The site to be covered on endoribonuclease YbeY from Candidatus Amesbacteria mixes oily side chains with acidic ones, spread over a helix, several strands and a long loop. A binder has to bury the nonpolar surface without taking water away from carboxylates and backbone groups that then have no partner. The binder here is a 115-residue nanobody. All structures and outcomes are computed, not measured, and each effect comes from comparing predicted interfaces.

Target sequence: MINTVIINELGYKVDRDGLLAAVEETIRSKGVKERTEIVISLVDEAEMKKLHKQYMETDETTDVLSFPLEFDRVYPDGITRLGDIAVCVPVAERQARENGRSIQEEINFLVRHGAMHLLGVHHE

Starting nanobody: QLQLVESGGGLVQAGGSMRLSCAASRNRPPYIRGWHRQAPGKQRELVAYIGIFSIVYADSVKGRFTISRDNTKNTVYLQMNSLKVEDTAVYYCAAYLHGEEGAYWGQGTQVTVSS

Numbering runs sequentially along each chain and follows no antibody scheme. At the start, the binder's CDR1 lies against target Y55, F67 and L69, CDR2 reaches the strands around target S41 and D84, and CDR3 meets target E70 and F71. Each candidate is made from the incumbent, the best design so far, and ranked against it.

The first candidate changes H to Y at position 98 in CDR3, where the histidine only grazes target P68. The predicted effect is better engagement than the incumbent's. Y98 rests against target M56 and F67, and binder R28 picks up contact with target Y55. The larger ring probably reaches a nonpolar patch that histidine leaves uncovered. The change is kept.

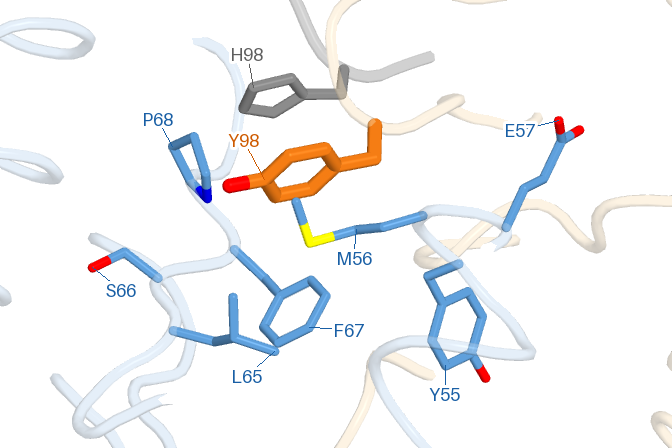
H to Y at position 98 near target M56, F67 and P68, with the old side chain in gray, the new one in orange and target residues in blue. In every panel, a dashed line is a polar contact in that particular model; the discussion ignores those that don't recur across predictions.

Also in CDR3, Y to K at position 96 replaces a tyrosine that leans on target E70 and hydrogen-bonds to it. Predicted binding goes up. K96 stays against E70 and forms a salt bridge with it, which suggests that a flexible cation suits this acidic stretch of loop better than a phenol does. The lysine is carried forward.

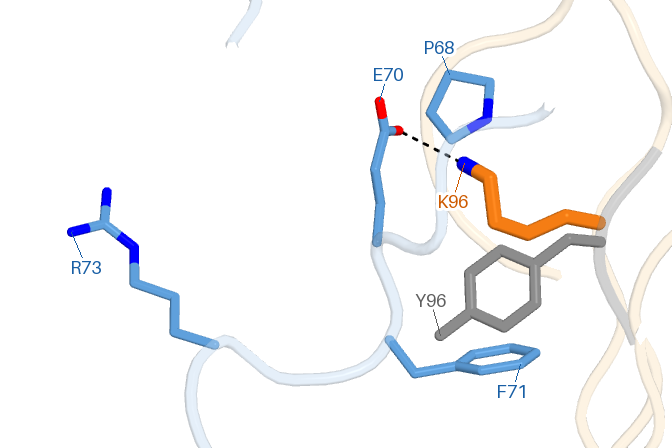
Y to K at position 96, beside target E70 and F71.

In CDR1, binder R28 lies along target Y55 and E57 and hydrogen-bonds to the Y55 backbone. When R to M at position 28 is applied, binding is expected to weaken. Methionine touches the same residues but cannot make that bond, and binder K96 loses its packing against target E70. A nonpolar side chain may be a poor match for this polar end of the helix. R28 stays.

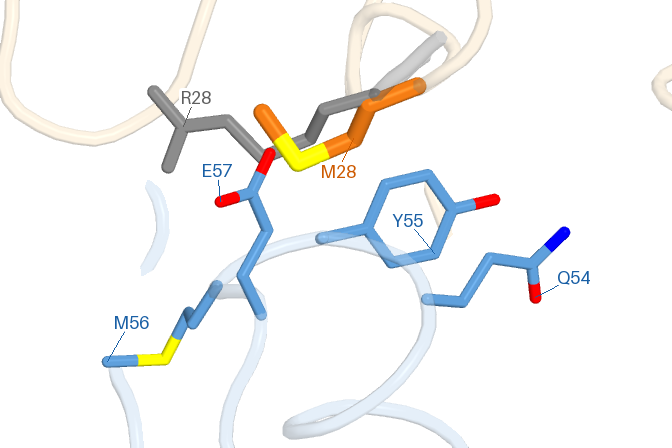
R to M at position 28, with target Y55 and E57.

F to L at position 53 alters a CDR2 residue whose ring sits on target I7, S41, D84 and A86, and whose backbone bonds to D84. Modelled affinity is diminished versus the incumbent. Leucine preserves the backbone bond and contacts target V39, S41 and D84, but no longer reaches I7 or A86. A broad, flat ring seems to cover the face of these strands better, and F53 is retained.

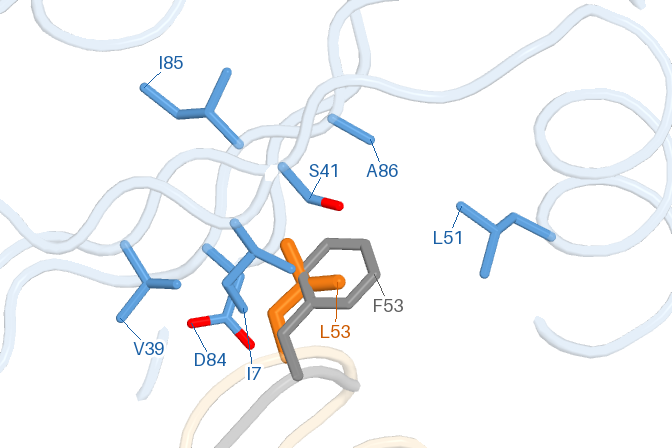
F to L at position 53, among target I7, V39, S41, D84 and A86.

The next candidate pairs Y to N at position 31 with Y to F at position 98. Binder Y31 contacts target Y55, F67 and P68 and bonds to the P68 backbone, while binder Y98 covers target M56 and F67. Their joint effect is reduced engagement in the prediction. N31 merely brushes target Y55, whereas F98 still finds target M56 and P68. Losing the ring at 31 is the likelier cause, though neither change is tested alone. Both are dropped.

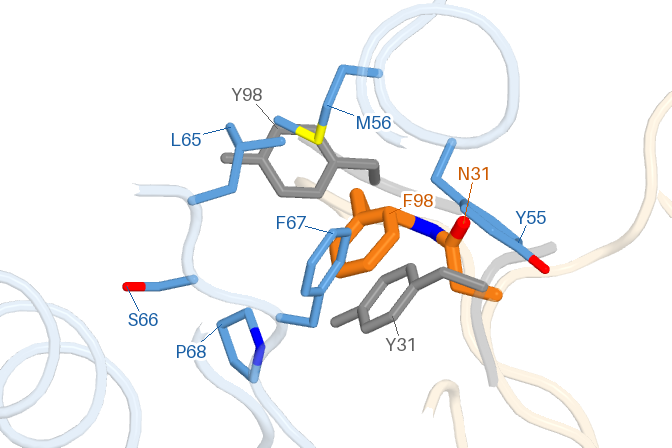
Y to N at position 31 and Y to F at position 98, around target Y55, M56, F67 and P68.

I to P at position 52 replaces a CDR2 isoleucine that touches target Y55 and F67 and bonds through its backbone to target D84. Computed binding rises. Proline keeps the aromatic contacts and gives up that bond, but binder S54 now engages D84 through both backbone and side chain. Binder F53 trades target I7 for L51, and binder Y49 leaves target Y75. Proline may hold the turn in a shape that presents S54 to the carboxylate. It joins the incumbent.

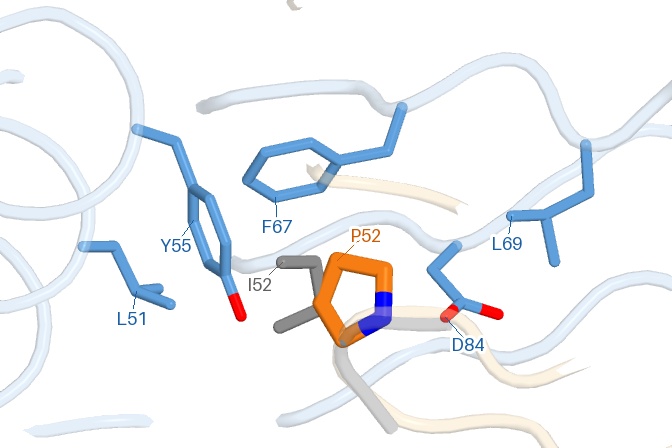
I to P at position 52, near target Y55, F67 and D84.

Binder I32, in CDR1, sits against target L69 and F71. With I to L at position 32, the interaction is expected to strengthen. Leucine holds those contacts and adds target E70, while binder framework residue R69 gains a hydrogen bond to target Y55. The side chains are isomers, so the gain plausibly comes from shape, with the branch set farther from the backbone. L32 is adopted.

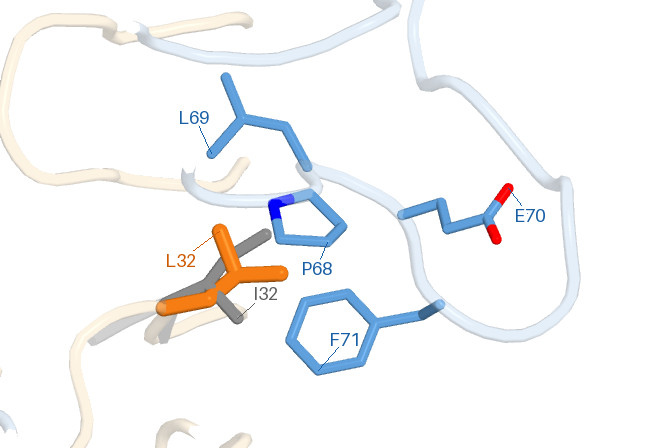
I to L at position 32, alongside target L69, E70 and F71.

V to W at position 56 enlarges a CDR2 side chain that touches target P76 and R81. Predicted affinity remains about that of the incumbent. Tryptophan keeps these partners and adds packing and a hydrogen bond with target D77, but binder L32, L46 and A103 lose contact with target E70, P76 and F71, respectively. The local gain may be offset along the rest of the loop. The incumbent stands.

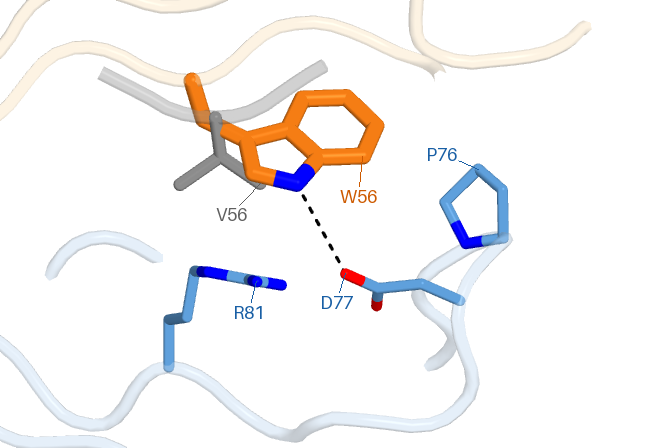
V to W at position 56, with target P76, D77 and R81.

S to V at position 54 replaces the serine whose backbone and hydroxyl both bond to target D84. The computed effect on engagement is a reduction. Valine touches target V39 and makes neither bond, and several contacts shift elsewhere. A likely reason is that it puts a branched hydrocarbon beside a carboxylate that needs hydrogen-bond donors. Serine remains.

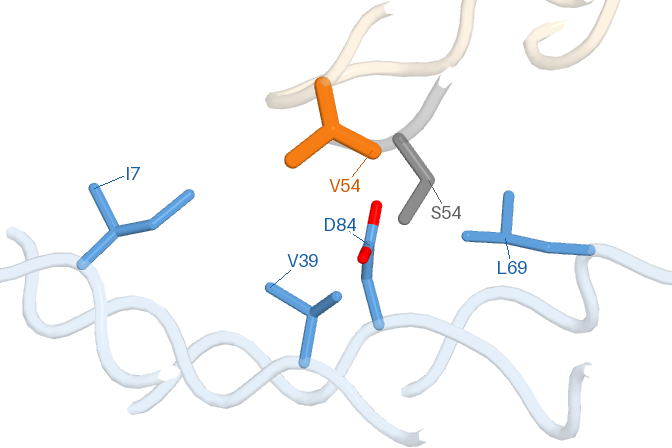
S to V at position 54, near target V39 and D84.

Another candidate combines S to G at position 54 with Y to Q at position 57. The serine bonds to target D84, and the tyrosine only skims target P76 and D77. Predicted binding goes down. Neither new residue holds a consistent contact, and binder L46 slips off target F71 and V74. The missing bonds to D84 fit the valine result, although a share for position 57 cannot be excluded. Neither change is kept.

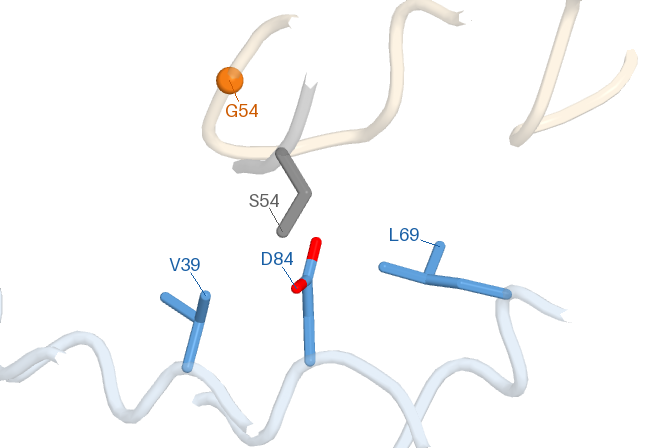
S to G at position 54, with target V39, L69 and D84.

In the incumbent, binder R28 spans target Y55, M56 and E57 and bonds to the Y55 backbone. When R to H at position 28 is applied, binding is expected to persist about unchanged. Histidine retains only the contact with E57, so the contacts do not explain the tie. This also cautions against blaming the methionine result on the lost backbone bond alone. Arginine stays in place.

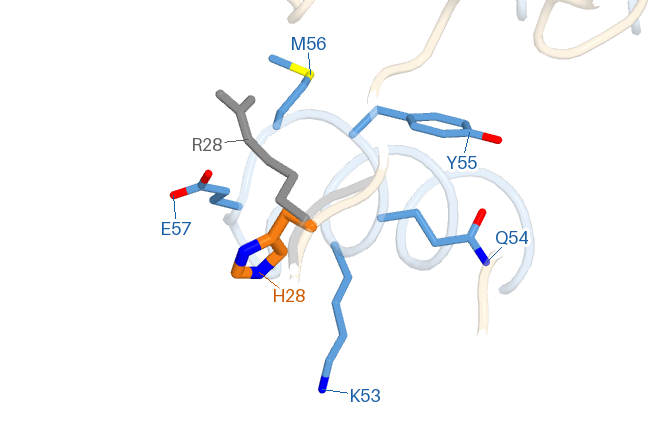
R to H at position 28, beside target Y55, M56 and E57.

K to Y at position 96 restores the starting residue, replacing a lysine that by now bonds to the backbone of target E70 and rests on target F71. Modelled affinity falls below the incumbent's. Tyrosine lies against both residues without the hydrogen bond, and binder L32, V56 and A103 each lose contact with part of the target loop. Lysine is thus preferred in two backgrounds, perhaps because its amine can reach either the carboxylate or the backbone of E70. K96 is retained.

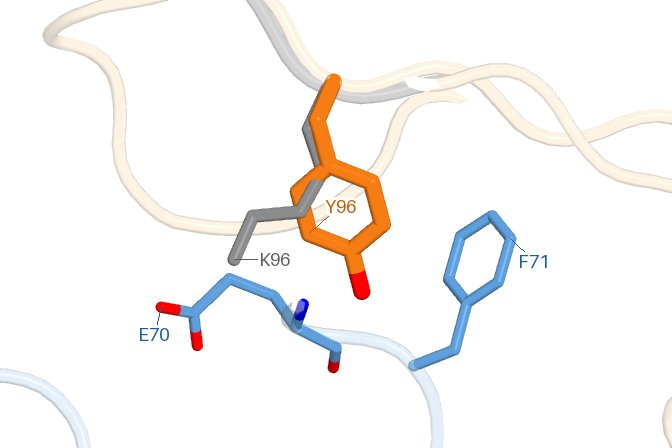
K to Y at position 96, next to target E70 and F71.

G to K at position 34 comes together with S to T at position 54. The CDR1 glycine hardly reaches target F71, and the serine bonds to target D84. The predicted effect is weaker engagement. K34 meets F71 and forms a salt bridge with target D72, while binder H36 and L46 lose F71. T54 touches target L69 and keeps a side-chain bond to D84, but not the backbone bond. Either crowding in the turn or rearrangement around F71 could be responsible, and the pair is set aside.

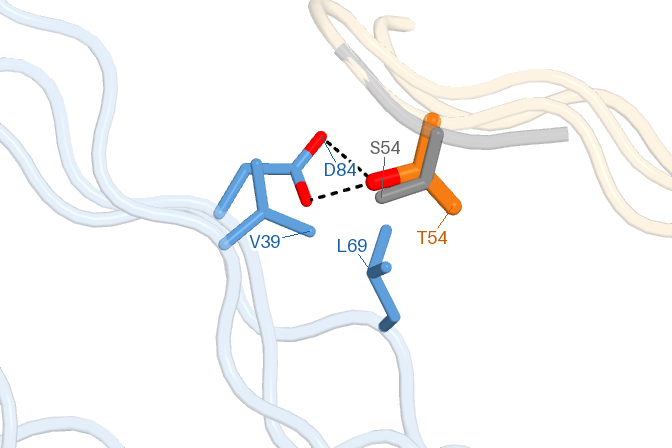
S to T at position 54, near target L69 and D84.

G to F at position 34 is combined with Y to V at position 49. The glycine is marginal to target F71, whereas the CDR2 tyrosine contacts target L69, F71, P76 and R81 and bonds to the L69 backbone. Computed binding stays roughly put. F34 scarcely touches F71, and binder V49 and V56 settle against target Y75. The contacts do not show why so much can be lost at no clear cost. The incumbent is unchanged.

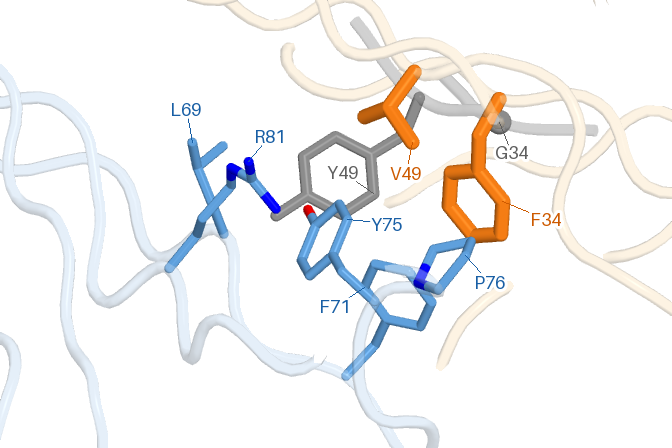
G to F at position 34 and Y to V at position 49, among target L69, F71, Y75, P76 and R81.

Binder Y31 lies against target Y55, F67 and P68 with its bond to the P68 backbone, and binder A103 in CDR3 touches target F71. When Y to M at position 31 and A to W at position 103 are applied, binding is expected to weaken greatly. M31 keeps only F67. W103 contacts target E70 and bonds to its backbone, while binder L32 loses both E70 and F71. Removing the tyrosine probably hurts, as the asparagine candidate suggests, but the bulky tryptophan may also disturb the loop. Both are discarded.

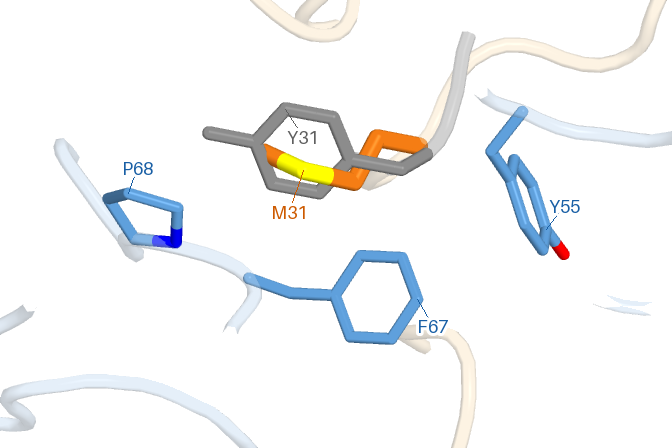
Y to M at position 31, with target Y55, F67 and P68.

V to L at position 56 is paired with Y to R at position 57. The valine sits on target P76 and R81, and the tyrosine is at the fringe of target P76 and D77. Predicted affinity improves over the incumbent. L56 has the same partners as valine, R57 has no stable contact, binder F53 gains target V43, and binder L46 loses target V74 and Y75. A closer leucine fit or long-range attraction between arginine and the acidic target could contribute, but the contacts establish neither. Both changes are carried forward.

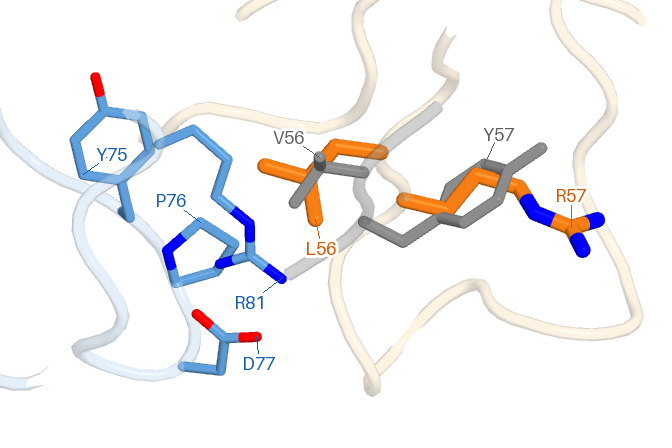
V to L at position 56 and Y to R at position 57, near target P76, D77 and R81.

R to H at position 28 is tried in this new background, where arginine bonds to the target Y55 backbone, lies along target Y55, M56 and E57, and forms a salt bridge with E57. Modelled engagement is comparable to the incumbent's. Histidine touches Y55 and E57 and hydrogen-bonds to E57, which may stand in for arginine's polar contacts. R28 is kept.

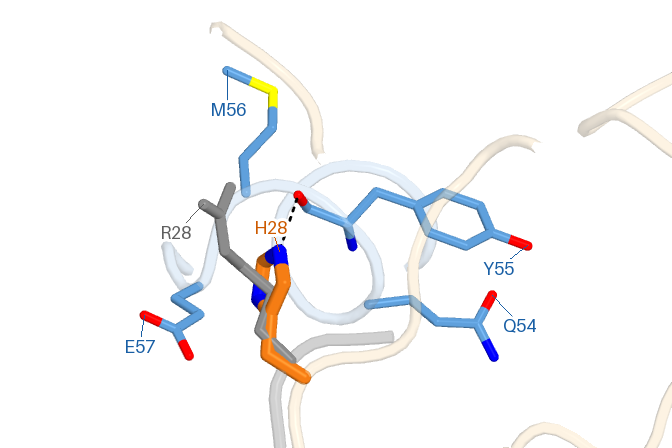
R to H at position 28, alongside target Q54, Y55, M56 and E57.

The best design overall carries L32, P52, L56, R57, K96 and Y98. It ranks far above the start, and its interface is predicted with confidence.

Final nanobody: QLQLVESGGGLVQAGGSMRLSCAASRNRPPYLRGWHRQAPGKQRELVAYIGPFSILRADSVKGRFTISRDNTKNTVYLQMNSLKVEDTAVYYCAAKLYGEEGAYWGQGTQVTVSS

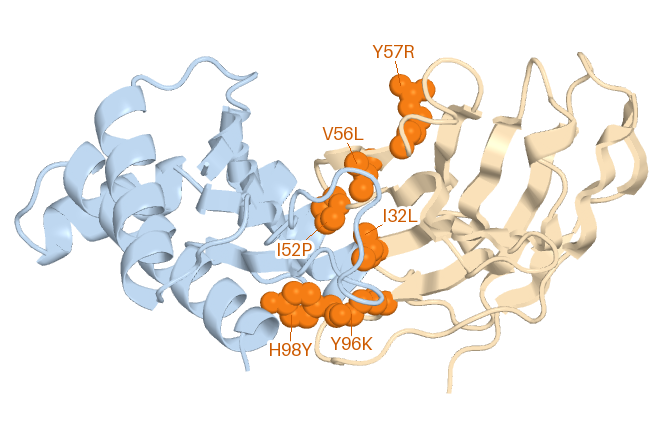
The whole final complex, with the target in pale blue, the binder in pale orange and side chains that differ from the start as orange spheres.

For this target, the predictions favor aromatic cover of the nonpolar patches, with hydrogen-bond donors at the acidic residues. Binder tyrosines at 31 and 98 cover the surface formed by target Y55, M56, F67 and P68. In CDR2, proline at 52, phenylalanine at 53 and a small hydroxyl side chain at 54 place a ring on the strands and satisfy target D84. Along target L69 to F71, the preferred binder residues are leucine at 32 and lysine at 96. Leucine at 56, against target P76 and R81, is supported only as a pair with arginine at 57.

Binder position 28 accepts arginine or histidine, while methionine fares worse. The predictions also argue against shrinking the ring at 53 to leucine or returning tyrosine to 96, and every candidate that replaces binder Y31 or S54 ranks lower, though most of those carry a second change. Candidates with large side chains at 34 or 103, or tryptophan at 56, bring no predicted gain in binding, even when they add a hydrogen bond or salt bridge.